How does a small antibody grip a stretch of beta sheet studded with acidic side chains? Carboxylates give up their water reluctantly, and at this site they lay among a few nonpolar residues and the occasional positive charge. The target was a DUF3757 domain-containing protein from Pseudomonas, possibly just one domain of it, and the binder was a nanobody. Every structure and binding effect here was computed; none was measured.

The target sequence was: MTMEIKKVSAGIIAMLAVVGNAYATTMTCPAVASISQTKEGSGYAYVASAPDAKRWVGENPMAADDDLKKVHFKMASIQKEFVACDYEGKDDAAVRMSLKVMAKPVGKAWTGSICKNVSESVCTFE

The starting nanobody was: DVQLVESGGGLVQPGGSLRLSCAASESLSIDDVTAWYRQGPGEQRELVAVIINPGKLNYADSVKGRFTISRDNAKNMVYLLMSNLRPEDTAVYYCNRSINSPWGQGTQVTVSS

Backbone model:
Amino acid sequence: MTMEIKKVSAGIIAMLAVVGNAYATTMTCPAVASISQTKEGSGYAYVASAPDAKRWVGENPMAADDDLKKVHFKMASIQKEFVACDYEGKDDAAVRMSLKVMAKPVGKAWTGSICKNVSESVCTFE
Amino acid sequence: DVQLVESGGGLVQPGGSLRLSCAASESLSIDDVTAWYRQGPGEQRELVAVIINPGKLNYADSVKGRFTISRDNAKNMVYLLMSNLRPEDTAVYYCNRSINSPWGQGTQVTVSS
Repeated sequence: MTMEIKKVSAGIIAMLAVVGNAYATTMTCPAVASISQTKEGSGYAYVASAPDAKRWVGENPMAADDDLKKVHFKMASIQKEFVACDYEGKDDAAVRMSLKVMAKPVGKAWTGSICKNVSESVCTFE
Repeated sequence: DVQLVESGGGLVQPGGSLRLSCAASESLSIDDVTAWYRQGPGEQRELVAVIINPGKLNYADSVKGRFTISRDNAKNMVYLLMSNLRPEDTAVYYCNRSINSPWGQGTQVTVSS
């Protein structure tokens, strides 16, 4: 009993040469879980990955080793040459991360250059 | 790169007050400036006050209740208001954006009777 295999070759790969337009990459502040810390002086330095091989960086010279377990996203702010992300929690725990980019707000959650929200995913920019 | 200029130091008697200023040398947002440090004679530089974000300020225990850090974005300035000064507050005071950034020349504060 022979099985006929009908091969439908419908391989049109219109690879849109993905339009190499620089669609501005839509970004958010890093989730707390993606932030790494390193002891630095009496406090901590913070790093997270960003698109295009860039890095979020922060430093709190008064930070405790468990501050990242205590903080949650508070707000994003867009400045002239960087974006800042603020995280706060109990016991004076606080982290600020910055990324040197020129950005603009995306979406309705922004009041001017400030986006206050419980979730960083709401505060989008490009 | 931005240069930071500290000013406002001087000689003051114990119990007195002084306000230090930190200005960027260019039209750059002062939001990068986060902290004041000081270095007394023969001592290591120590943190005095920090702005972690606009609503979150912290101080070294030795200055709590006597010093106030503040920022005026319209003037592109960061301040350290020092009150009830003591001889042990004698130091060169520096503002800085980050512990790894270059230091300025600082401003000398001398508290002496």

Numbering ran sequentially along each chain, with no antibody scheme. Each candidate was built on the best design so far, the incumbent, and compared with it.

The first candidate combined P54R and N58K in CDR2 with S98Y in CDR3. The proline had grazed target D86 and R96, the asparagine had rested on target M62, and the serine had just reached target E59. Predicted binding was weaker. No reliable pose emerged, and the three edits could not be separated.

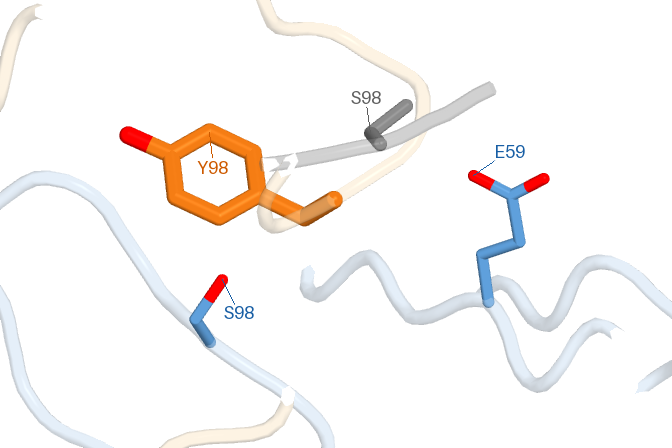
Binder edit S98Y is shown with the old side chain gray, the new one orange, and target E59 and S98 blue. Each close-up shows one of several predicted models, with close polar atoms joined by dashes; the text follows the consensus of the predictions, so the two can differ.

Next came I52D, replacing a CDR2 isoleucine that lay against target N60 and A94. The calculation disfavored it and could not place the binder with confidence. A carboxylate probably made a poor substitute for nonpolar packing on an already acidic surface.

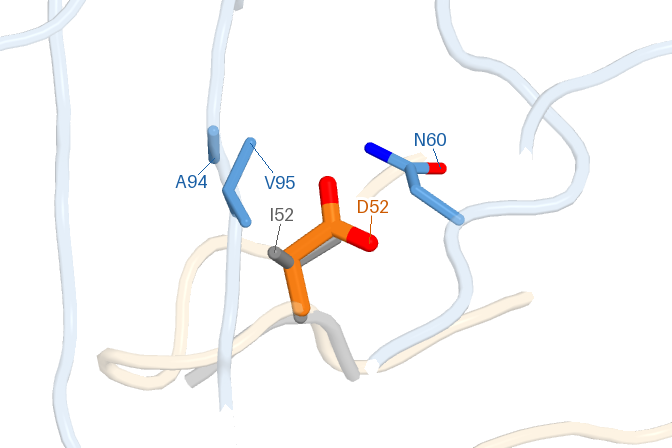
I52D is laid onto the earlier pose, beside target N60, A94 and V95.

S29D, N53M and N100D arrived together. In CDR2, N53 had touched target D86 and hydrogen-bonded to E88, while binder S29 and N100 had brushed target Q79 and E59, respectively. Predicted binding was about the same, and the incumbent stayed. In a shifted pose, the methionine lay on target D86, E88 and A94, and the aspartates made backbone hydrogen bonds with target K80 and K100. Losses, including binder I99's bond to target E59, may have offset these gains.

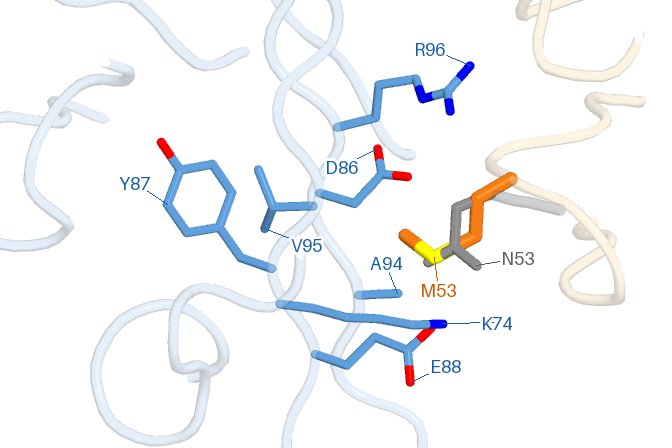
N53M appears among target K74, D86, Y87, E88, A94, V95 and R96.

P54T changed only the proline that skimmed target D86 and R96. This edit was expected to reduce affinity, and the pose became uncertain. Such light contacts explained little; perhaps proline's rigidity helped shape CDR2.

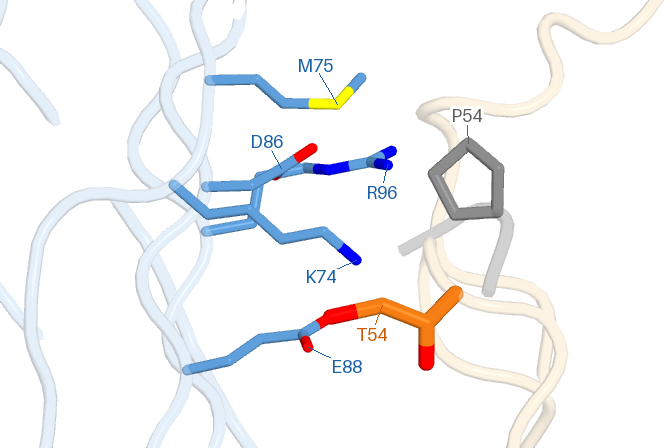
P54T appears with target K74, M75, D86, E88 and R96.

N53H returned to the asparagine beside target D86 and E88. The calculation had no clear preference, so the edit was dropped. Histidine kept the packing and the hydrogen bond and also touched target R96, apparently doing much the same job.

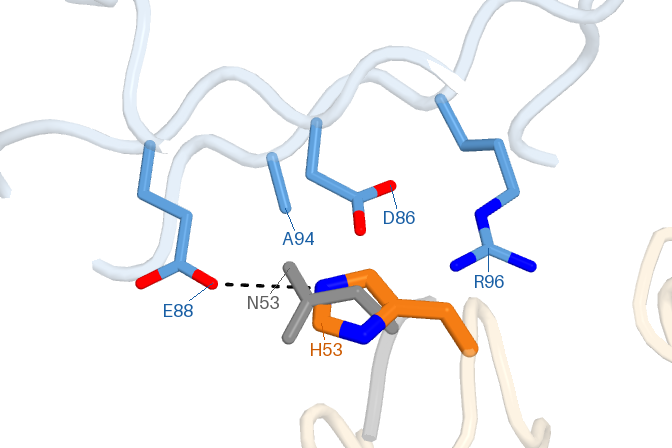
N53H is drawn beside target D86, E88, A94 and R96.

D32A trimmed a CDR1 aspartate that leaned on target F82. Predicted affinity hardly moved, and the incumbent remained. Alanine only grazed target R96 and S98, suggesting that the aspartate had contributed little overall.

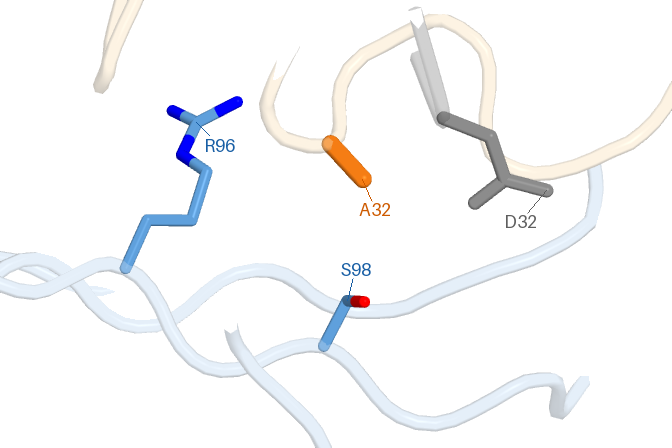
D32A appears near target R96 and S98, with the old binder laid onto the new pose.

Then S98Y was tried alone, at the binder serine just within reach of target E59. It was inferior by the score and gave no dependable pose. The aromatic ring may have been too bulky for that spot.

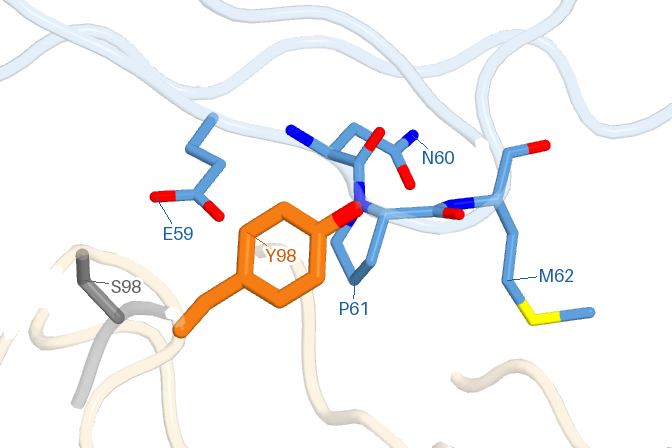
S98Y is laid onto the earlier pose, near target E59, N60, P61 and M62.

N53K put a positive charge where asparagine had met target D86 and E88. Predicted binding weakened, with no trustworthy placement. Nearby acids were evidently not enough; lysine may have been costly to bury, or repelled by target R96.

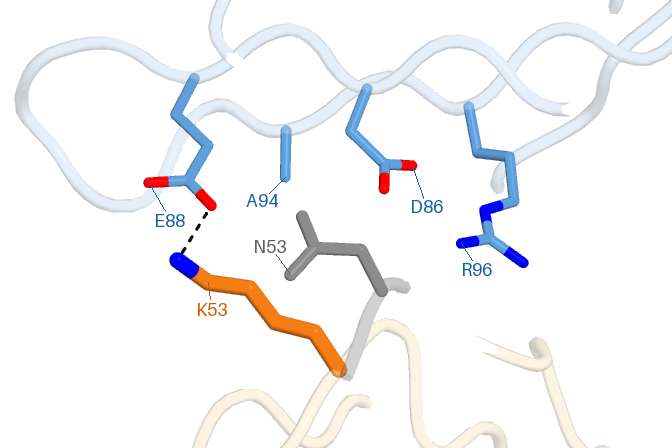
N53K is shown with target D86, E88, A94 and R96.

N58G removed the CDR2 side chain resting on target M62. The calculation favored it, and this candidate became the incumbent. Glycine scarcely touched that methionine, so added contact was not the explanation. Relief of crowding or a freer backbone might have been.

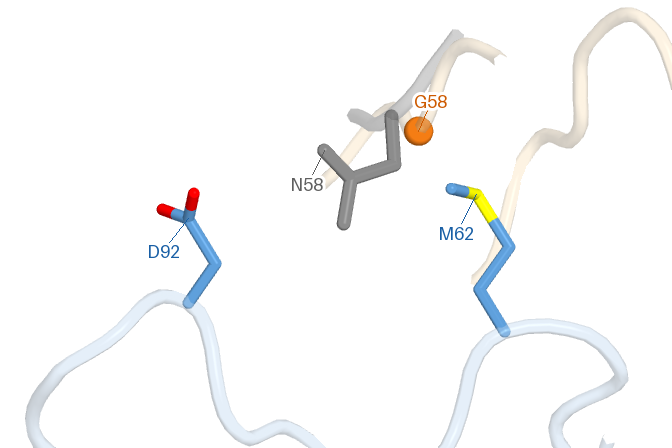
N58G appears beside target M62 and D92.

On that background, N53T replaced the asparagine that still touched target D86 and hydrogen-bonded to E88. Predicted binding was far stronger, and the edit was carried forward. The pose shifted, with threonine keeping the bond while nestling against both acids. Its compact, branched shape and hydroxyl plausibly fitted better than the longer side chains, although methionine, histidine and lysine had been tried without N58G.

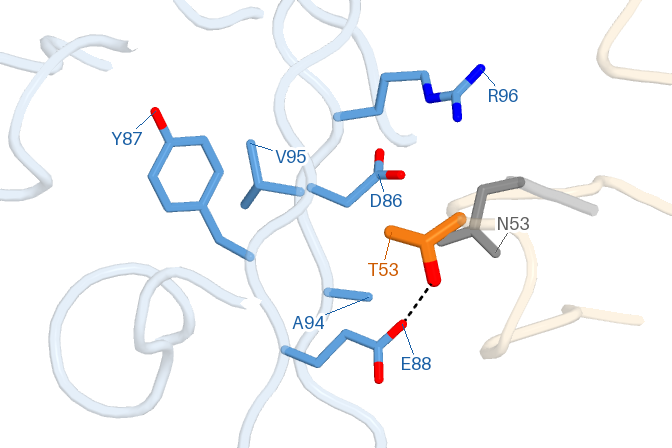
N53T is drawn among target D86, Y87, E88, A94, V95 and R96.

The next candidate carried D31E, I99F and N100I. In the incumbent, binder D31 lay against target Q79 and F82, binder I99 met target E59, and binder N100 hydrogen-bonded to target E40. The combination was disfavored by the calculation. The pose moved: phenylalanine still met target E59, but glutamate only brushed target S98, and the new isoleucine found no steady partner. The lost hydrogen bond was one possible cause.

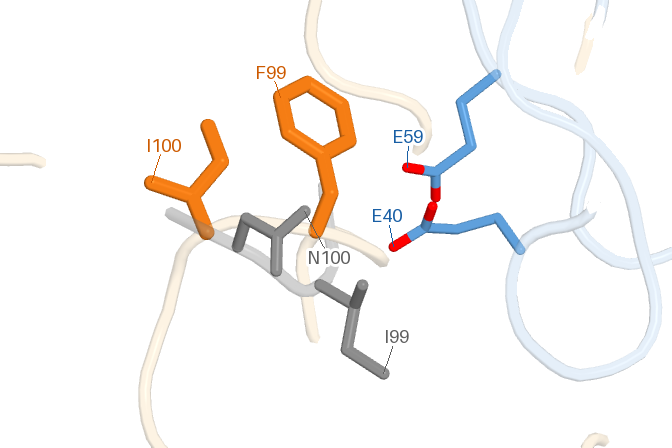
I99F and N100I appear with target E40 and E59.

G58R installed a long side chain where glycine had hardly reached target M62. It was expected to reduce affinity. Yet arginine contacted target M62 and D92 and hydrogen-bonded to the latter's backbone. Those contacts did not explain the result, which again suggested a benefit from space or flexibility here.

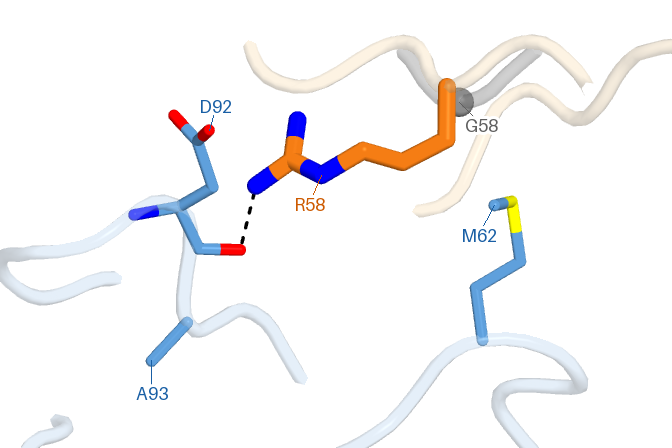
G58R is shown near target M62, D92 and A93.

N100F exchanged the CDR3 asparagine bonded to target E40 for an aromatic residue. This candidate was inferior by the score. The binder shifted, and the ring settled against target V57, S98, L99 and K100. That packing apparently did not repay the loss of the polar contact and the earlier pose.

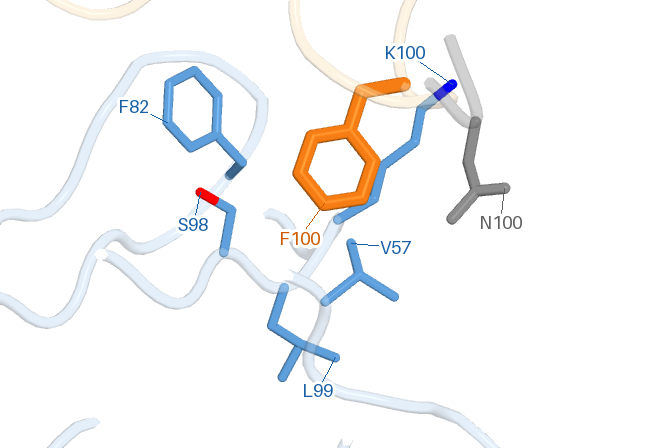
N100F appears with target V57, F82, S98, L99 and K100, the old binder laid onto the new pose.

V50P, P54L and Y59R all altered CDR2. The valine had sat against target P61 and M62, the proline now rested on target M75, and the tyrosine skimmed target M62. Predicted binding was far weaker, and no convincing pose was found. A proline at binder position 50 could have distorted the backbone, but no edit was isolated.

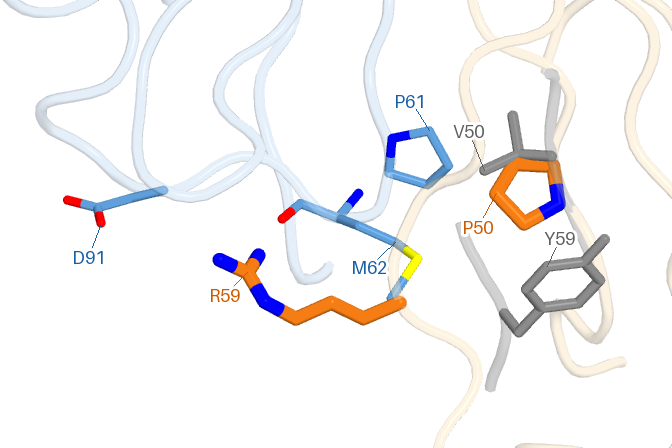
Y59R and V50P are laid onto the earlier pose, beside target P61, M62 and D91.

Then came D32N, K56R and N100R. The aspartate had touched target F82, the lysine had lain on target E88 and A94 with a salt bridge to D92, and the asparagine had bonded to target E40. Together the edits were expected to enhance affinity, and all were kept. Binder N32 hydrogen-bonded to target S98, and binder R100 formed a salt bridge with target E40. Binder R56 retained the packing, moved its salt bridge to target E88, and bonded to the target backbone at G89 and A93. A more positive binder with arginine's many hydrogen-bond donors likely suited this acidic surface, though the credit belonged to the set.

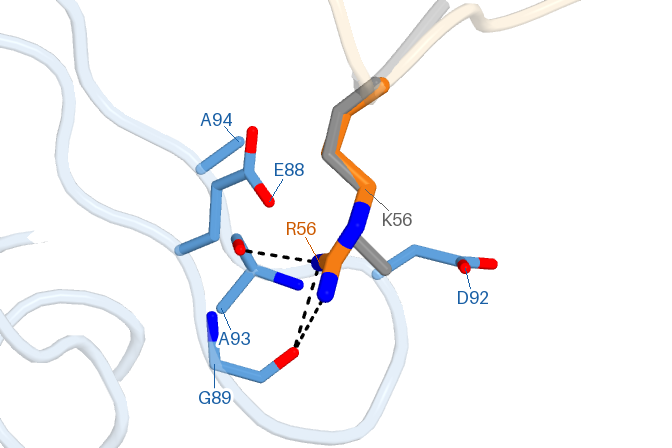
K56R is drawn with target E88, G89, D92, A93 and A94.

S98A removed a binder hydroxyl that by now hydrogen-bonded to target E59. The calculation disfavored it. Alanine still touched the glutamate, which pointed to the missing bond as the cost.

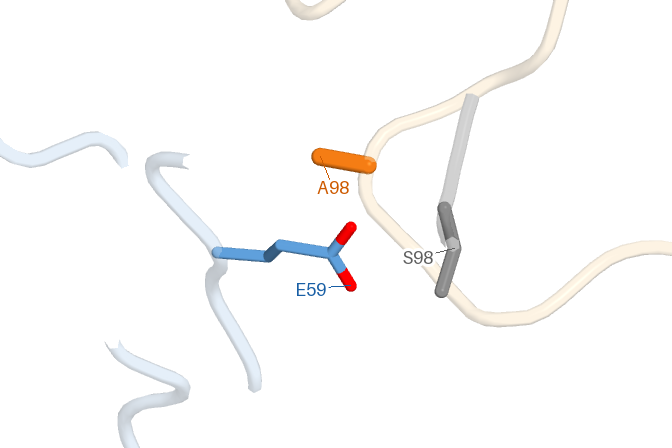
Binder edit S98A appears beside target E59.

Another candidate joined D31G, G58R and I99E. The aspartate had rested on target F82, the glycine had grazed target M62, and the isoleucine had lain against target E40 with a backbone hydrogen bond to E59. Predicted binding was essentially unchanged, so the incumbent stood. Binder G31 gained a backbone bond to target R96, and binder R58 met target M62 and D92. Meanwhile, the new glutamate only brushed target G41 and S42, and binder S98 lost its bond to target E59. Gains and losses may have cancelled.

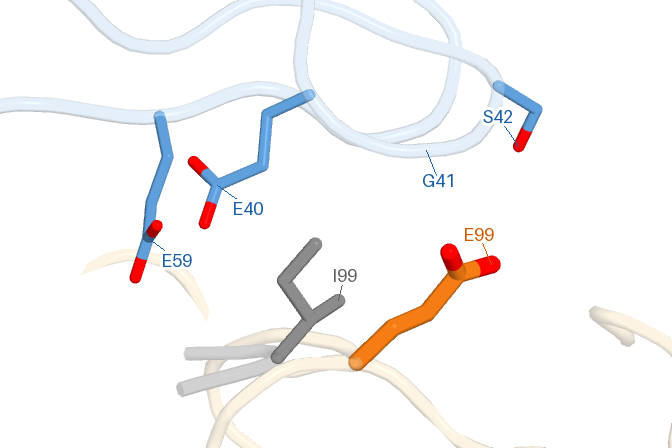
I99E is shown with target E40, G41, S42 and E59.

The best design overall therefore carried D32N, N53T, K56R, N58G and N100R. It was far superior to the start by the score, and its interface was predicted with moderate confidence.

Its sequence was: DVQLVESGGGLVQPGGSLRLSCAASESLSIDNVTAWYRQGPGEQRELVAVIITPGRLGYADSVKGRFTISRDNAKNMVYLLMSNLRPEDTAVYYCNRSIRSPWGQGTQVTVSS

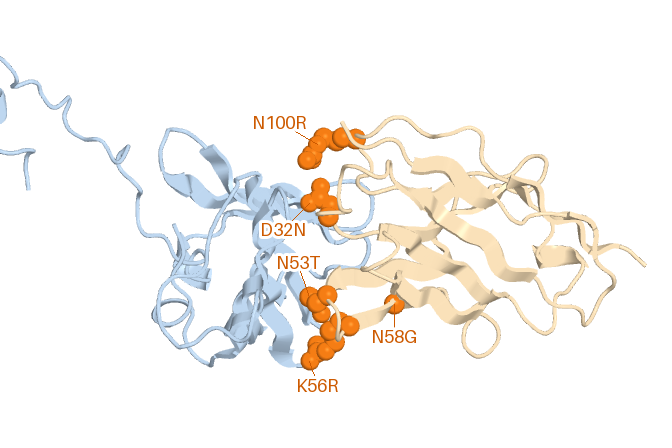
The whole final complex shows the target in pale blue and the binder in pale orange, with side chains changed from the start as orange spheres.

So what did this target want from a binder? In CDR2, the predictions favored a compact hydrogen-bonding threonine at 53, against target D86 and E88, with glycine at 58 and proline retained at 54. Nonpolar contact came from binder L47 and V50 on target P61 and M62, and from binder I52 on target N60 and A94. In CDR3, they favored a small hydroxyl at 98 for target E59. Arginines at 56 and 100, paired with target E88 and E40, were favored as a group with asparagine at 32.

The choices to avoid, by the same predictions, were an acid at binder position 52, lysine at 53, tyrosine or alanine at 98, a large hydrophobe at 100, and arginine on its own at 58. Positive charge was favored only in certain places, and a side chain's fit appeared to matter more than how much of the target it touched.